The target is a Dabb family protein from the Terrabacteria group. Its site is mostly helical, a small nonpolar patch flanked by charged side chains.

Target sequence: MVRHVALFRWKDGTTAADVSRVEEGLRPLPSQIPCIRAYRFGRDLGIQEGNADFAVVADFEDEDGLRTYAEHPIHVAVVSERIRPLVRSREAIQYVIEDSD

Starting design, a 76-residue minibinder: SEEEERERFERVADAIAELVQFVRKERRGEADEESRRIAERYLRIFREAVAQASPEDRRRYLNIARQSIRAAREQQ

Predicted structure:
């Protein structure tokens, strides 16, 4: 399987309500985009200085599933409308993991 | 209404997803006459939904379509 991880740092002035709208947009994606095998996201706990503010972790059977997700209009809508306006910086990685079943 | 807007967006999203799949087929050299006819059908569905939408929703749908298709073309 392929794991995609995205880490976001928010712009100054980003509110808790802004982040809630991001979470509300992301929550239904696994049911709307069938190629998503596992989907988790959340806010940084604030335990350690220098951390990013938010993470998205998505698992796919292969690279084709990841590309389908990246290009999917529902995912594009959430990113363009709710995430991108808040983003100061983004870092991402994809790597191979073992199948969980 | 909110329900009507949601349903229209879902039709738009489905149509864009199918057009994106066609773009991917084209880039891989896998597009044929049947896939082109299917893409043309979804393009008509997209255009009809856009024509029924408010000006604000029309801009939204077009923006989403442009970004999804650009992403498909730039995937290498």
């Amino acid at each position: 399987m392929v794991r995609h991880v995205a880490l976001f740092r928010w712009k100054d002035g980003t509110t808790a309500a802004d982040v809630s709208r991001v979470e509300e947009g992301l929550r239904p994606l696994p049911s709307q985009i069938p190629c998503i095998r596992a989907y988790r996201f959340g806010r940084d706990l604030g335990i350690q200085e220098g951390n990013a503010d938010f993470a998205v972790v998505a698992d796919f059977e292969d690279e084709d599933g990841l590309r389908t997700y990246a290009e999917h209009p529902i995912h594009v809508a959430v990113v363009s409308e709710r995430i991108r306006p808040l983003v100061r910086s983004r870092e991402a990685i994809q790597y191979v993991i073992e199948d969980s079943d | 209404s909110e329900e009507e807007e949601r349903e229209r967006f879902e039709r738009v999203a489905d149509a864009i997803a199918e057009l994106v799949q066609f773009v991917r087929k084209e880039r891989r050299g896998e597009a044929d006459e049947e896939s082109r006819r299917i893409a043309e059908r979804y393009l008509r569905i997209f255009r009809e939904a856009v024509a029924q939408a408010s000006p604000e929703d029309r801009r939204r749908y077009l923006n989403i379509a442009r970004q999804s298709i650009r992403a498909a073309r730039e995937q290498q």

All the complexes here are modelled, so both contacts and outcomes are predictions rather than measurements.

The binder uses its first and third helices. Its Ala13, Ile16, Ala17 and Ile64 gather around target Pro73, while its Arg24 pairs with target Asp64 and Glu71, its Arg28 with target Asp64, and its Arg60 with target Glu81. Every edit is to the binder, and each round starts from the best design so far, the incumbent.

Round one puts glutamine in place of Asp14, leucine in place of both Ala15 and Ile16, and valine in place of Ala49. Given these edits, the model expects improved binding. Gln14 gains a hydrogen bond to the backbone of target Gln32, perhaps through its longer reach and an amide that can donate hydrogens. Leu16 stays against target Pro73, and positions 15 and 49 make no lasting contact. Binder Phe9 and Ala17 pick up target Ala77 and His72 respectively, while binder Ala13 leaves target Pro73. No edit is isolated, and all four carry forward.

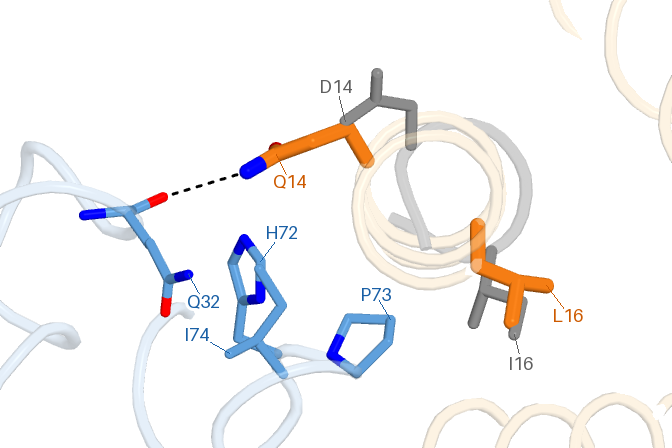
Leucine in place of Ile16 and glutamine in place of Asp14 near target Gln32 and Pro73, with old side chains gray, new ones orange and target residues blue. Each close-up shows one of several predicted models, with close polar atoms joined by dashes; the text follows the consensus of the predictions, so the two can differ.

Round two's variant, with aspartate in place of Arg24 and tyrosine in place of Arg28, shows a predicted loss in affinity. The salt bridges to target Asp64 and Glu71 go, as does a hydrogen bond to target Thr68. Both new residues lean on target Arg67, with Asp24 forming a salt bridge, but Asp24 also sits near the negative target Glu71. This acidic patch seems to prefer positive partners.

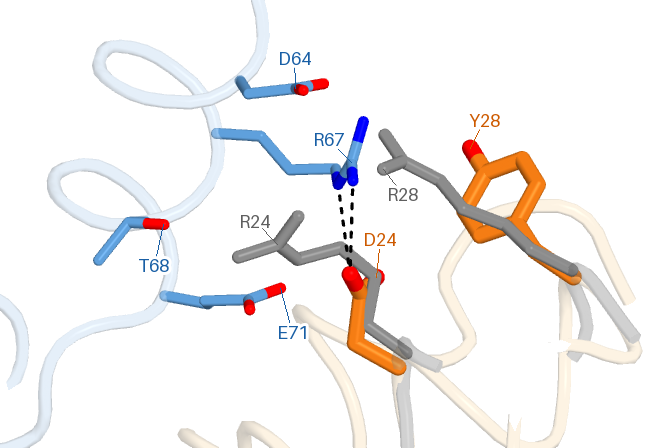
Aspartate in place of Arg24 and tyrosine in place of Arg28, with target Asp64, Arg67, Thr68 and Glu71.

In round three, proline in place of Phe9 and arginine in place of Ala71 are predicted to weaken binding greatly. The originals rest on target Ala77 and Glu71 respectively. The variant cannot be placed reliably, so there are no new contacts to read, though proline may disrupt the first helix.

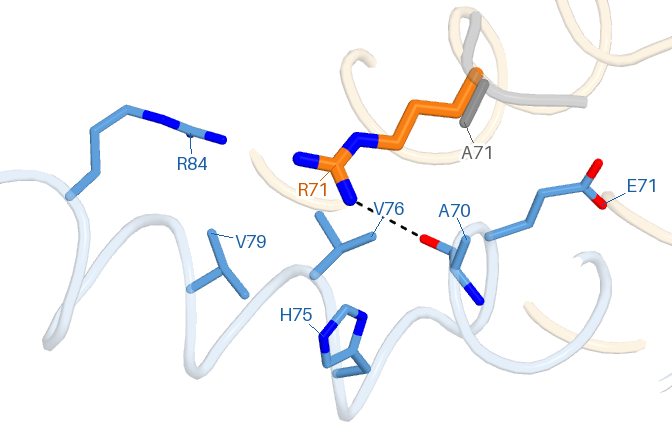
Arginine in place of Ala71, near target Ala70, Glu71 and Val76.

Given asparagine in place of Arg28 and histidine in place of Ser68 in round four, the model expects sharply diminished binding. In the incumbent, Arg28 pairs with target Asp64 and Ser68 hydrogen-bonds to the backbone of target Glu71. No convincing complex emerges, possibly because a histidine ring is too large for so close an approach.

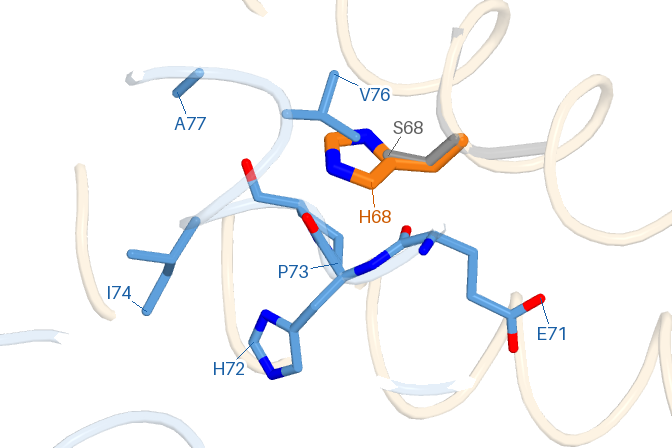
Histidine in place of Ser68, overlaid on the earlier pose beside target Glu71 and Pro73.

Round five's variant, with alanine in place of Ser68 and serine in place of Ala72, shows a predicted gain in affinity. Position 68 trades its backbone hydrogen bond for packing against target Pro73. Position 72 still touches target Glu71 and now hydrogen-bonds to it. The hydroxyl has effectively moved one helical turn, which may suit both the nonpolar ring and the acid. Binder Gln14 also gains a hydrogen bond to target His72, while binder Gln67 leaves target Val76. Both edits are kept.

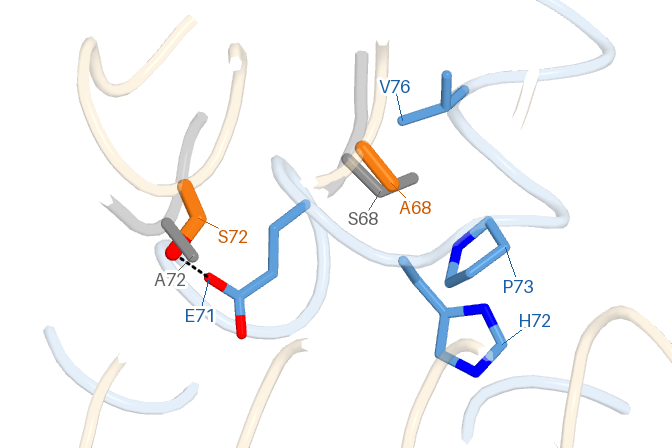
Alanine in place of Ser68 and serine in place of Ala72, with target Glu71 and Pro73.

Round six puts isoleucine in place of Leu16, glutamate in place of Gln21, and asparagine in place of both Gln67 and Gln75, and is predicted to weaken binding greatly. Position 67 loses its hydrogen bond to target Arg84, plausibly because asparagine is shorter, and position 21 loses its faint contacts. Ile16 and Asn75 still meet target Pro73 and Arg67 respectively. Binder Gln14 loses both hydrogen bonds and binder Ala68 leaves target Pro73, suggesting a wider shift.

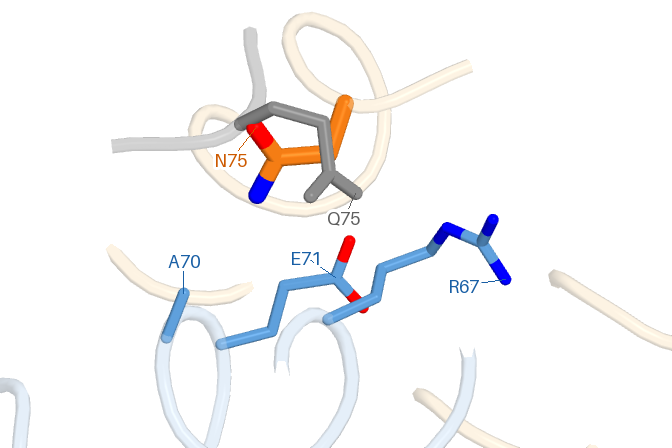
Asparagine in place of Gln75, with target Arg67, Ala70 and Glu71.

Given proline in place of Arg24 and serine in place of Arg60 in round seven, expected binding is much diminished. These arginines supply salt bridges at opposite ends of the site, which neither replacement can make. The model finds no dependable arrangement, and a mid-helix proline probably adds to the damage.

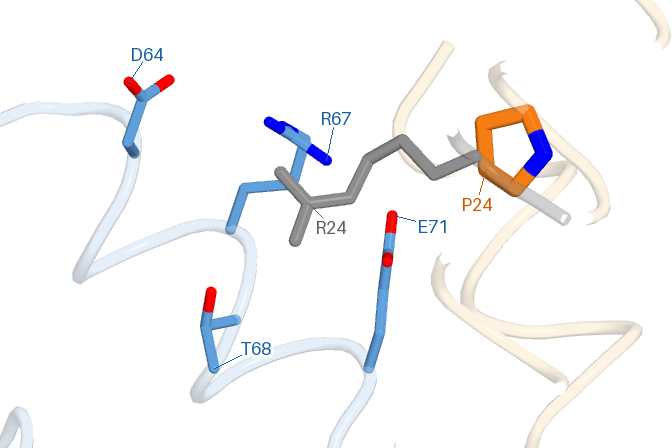
Proline in place of Arg24, with target Asp64, Thr68 and Glu71.

Round eight's variant has serine in place of both Ala13 and Gln14, histidine in place of Arg24 and tyrosine in place of Ala68, and shows a large predicted loss in affinity. The two alanines sit against target Ile74 and Pro73, while Gln14 and Arg24 provide polar links. The new placement is uncertain, so crowding by tyrosine and lost charge at 24 are only likely explanations.

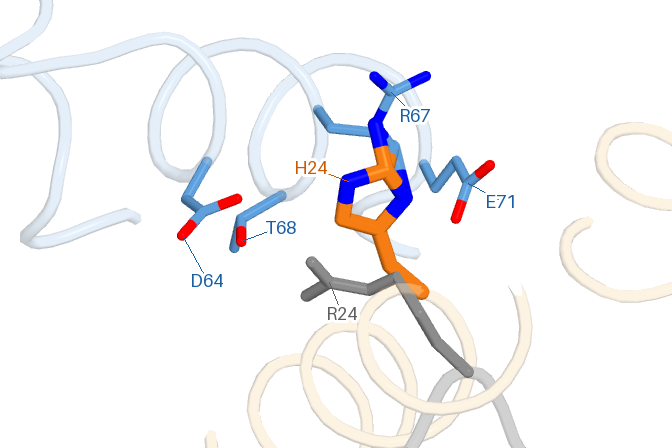
Histidine in place of Arg24, with target Asp64, Thr68 and Glu71.

In round nine, isoleucine in place of Glu10 and tyrosine in place of Leu16 are predicted to weaken binding severely. Glu10 only grazes target Gln32, whereas Leu16 lies against target Pro73. That makes the bulky tyrosine the likelier cause, though there is no trustworthy complex to check.

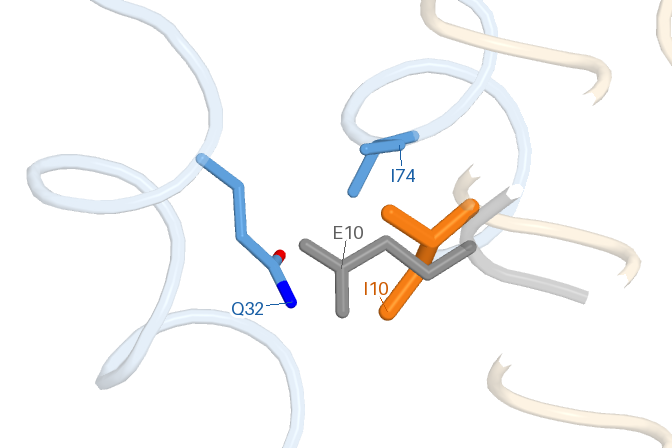
Isoleucine in place of Glu10, with target Gln32 and Ile74.

Given tyrosine in place of Ala13 and arginine in place of Val20 in round ten, the model expects far weaker binding. The compact originals fit against target Ile74 and Glu71 respectively, and the variant finds no clear seat. Arginine might seem a natural partner for that glutamate, but there may be too little room for either replacement.

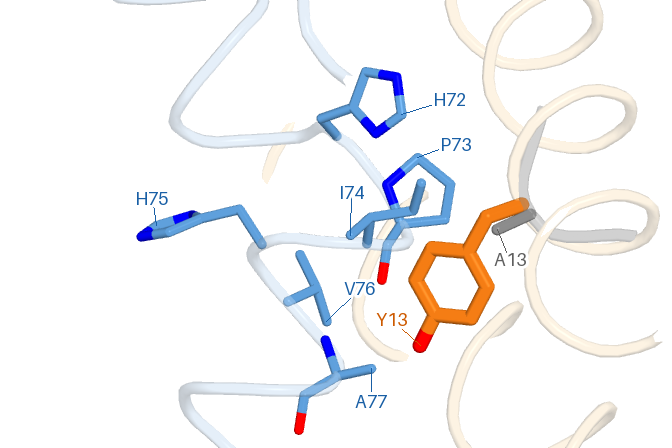
Tyrosine in place of Ala13, overlaid on the earlier pose beside target Pro73 and Ile74.

Round eleven's variant, with asparagine in place of Val20, lysine in place of both Ile64 and Ala68, and leucine in place of Ala71, shows a steep predicted loss in affinity. In the incumbent, positions 20 and 71 touch target Glu71, while 64 and 68 cover target Pro73. The variant's docking is unresolved, but burying two charges against a nonpolar ring would probably be costly.

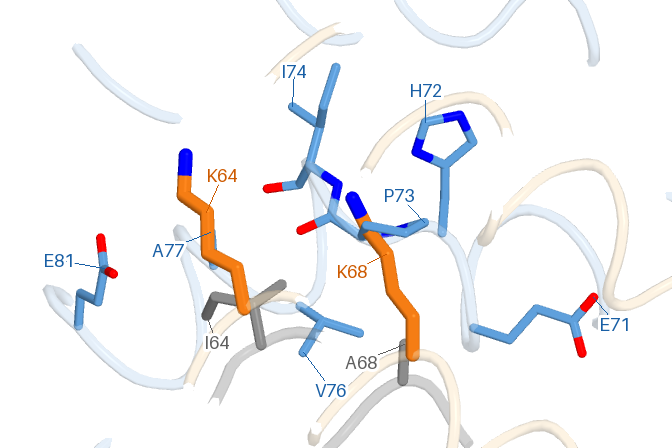
Lysine in place of Ile64 and Ala68, overlaid on the earlier pose beside target Pro73 and Ala77.

Round twelve puts glutamine in place of Glu10, histidine in place of Leu16, glycine in place of Arg60 and glutamate in place of Gln75, and is predicted to weaken binding greatly. No reliable complex shows whether Glu75 pairs with target Arg67, which the glutamine touches. A more polar neighbor for target Pro73 and removal of the bridge to target Glu81 could both hurt.

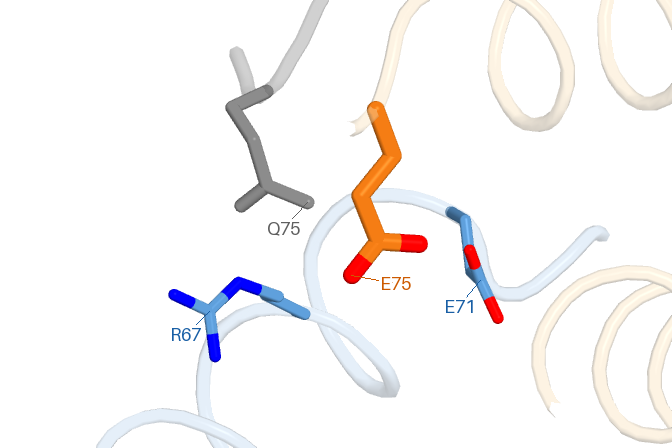
Glutamate in place of Gln75, overlaid on the earlier pose beside target Arg67 and Glu71.

Given methionine in place of Gln14 and lysine in place of Arg60 in round thirteen, the model expects greatly diminished binding. Methionine loses the hydrogen bonds to target Gln32 and His72. Lysine keeps the charge yet only brushes target Glu81, where arginine makes a salt bridge, and binder Ala68 slips off target Pro73. Similar size or charge apparently cannot substitute for hydrogen-bonding geometry.

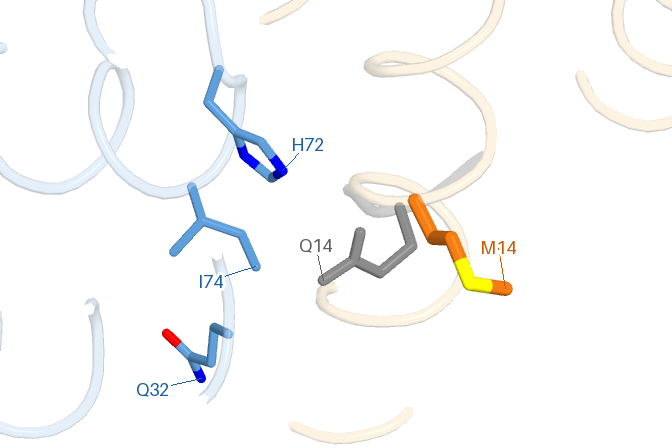
Methionine in place of Gln14, with target Gln32, His72 and Ile74.

Round fourteen's variant has serine in place of both Gln21 and Ala68, leucine in place of Ala71 and alanine in place of Ser72, and shows essentially no change in predicted affinity. Ser68 exchanges packing on target Pro73 for a hydrogen bond to the backbone of target Glu71, while position 72 loses its bond to that glutamate. Leu71 keeps alanine's contact, and Ser21 has no steady partner. Gains and losses may cancel, and the incumbent stays.

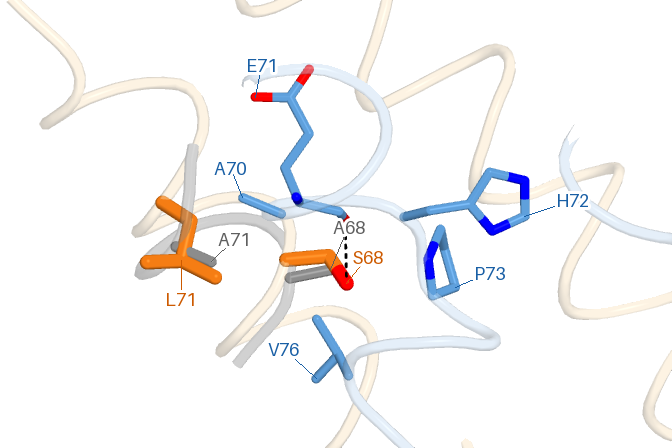
Serine in place of Ala68 and leucine in place of Ala71, with target Glu71 and Pro73.

In round fifteen, glutamate in place of Arg6 and tryptophan in place of Gln75 are predicted to strengthen binding. Where glutamine rests on target Arg67, tryptophan reaches target Leu66, Ala70 and Gln94. The backbones of binder Trp75 and Gln76 hydrogen-bond to target Arg67, although binder Ala71 leaves target Glu71. Position 6 goes from no steady contact to merely skimming target Arg82, so the broad indole ring is the likelier, though unproven, contributor. Both edits carry forward.

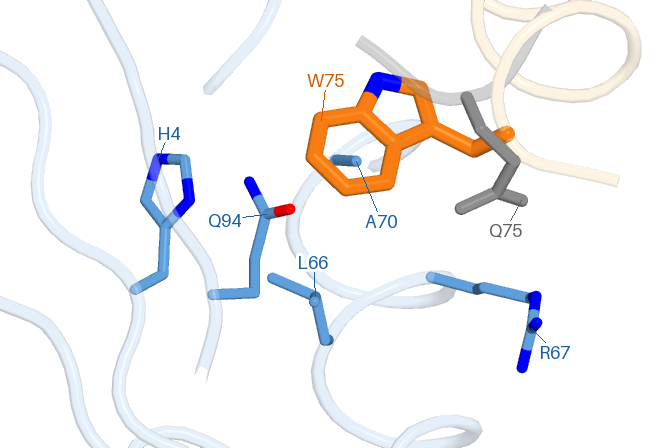
Tryptophan in place of Gln75, with target Leu66, Arg67, Ala70 and Gln94.

Round sixteen puts arginine in place of Gln14, proline in place of Arg28, leucine in place of Arg60 and glycine in place of Ala68. Given these, expected binding is far weaker. The edits replace partners of target Gln32, Asp64, Glu81 and Pro73 respectively, and no credible placement results. Proline and glycine may also destabilize their helices.

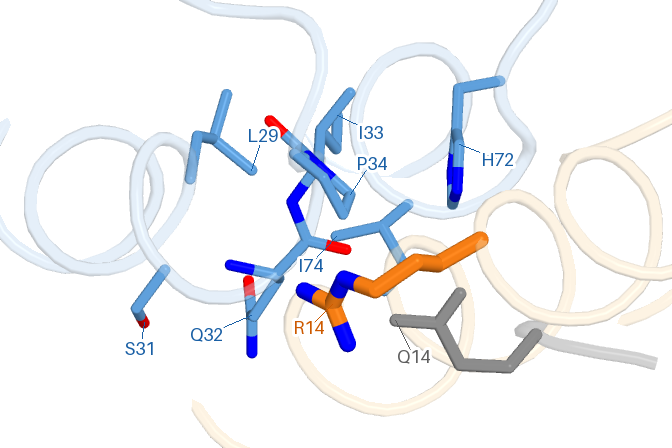
Arginine in place of Gln14, overlaid on the earlier pose beside target Gln32, His72 and Ile74.

The best design combines rounds one, five and fifteen, and is predicted to bind far better than the start: SEEEEEERFERVAQLLAELVQFVRKERRGEADEESRRIAERYLRIFREVVAQASPEDRRRYLNIARQAIRASREWQ

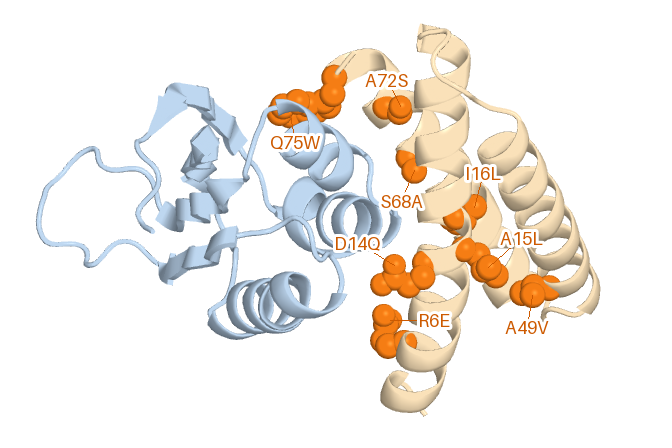
The final complex, with the target pale blue, the binder pale orange and side chains that differ from the start as orange spheres.

The predictions favor a snug nonpolar center over target Pro73, Ile74 and Ala77, made from binder Phe9, small residues at 13, 17 and 68, and aliphatic ones at 16 and 64. Around it, they favor binder arginines at 24, 28 and 60 for target Asp64, Glu71 and Glu81, plus binder Val20 and Ser72 against target Glu71. They also favor glutamine at binder 14 for target Gln32 and His72, glutamine at binder 67 for target Arg84, and tryptophan at binder 75 over target Leu66 and Ala70. Since edits always come in groups, each preference is an inference. On that evidence, avoid added bulk or charge in the center, prolines in the contacting helices, and shortening the polar side chains that bond across the rim.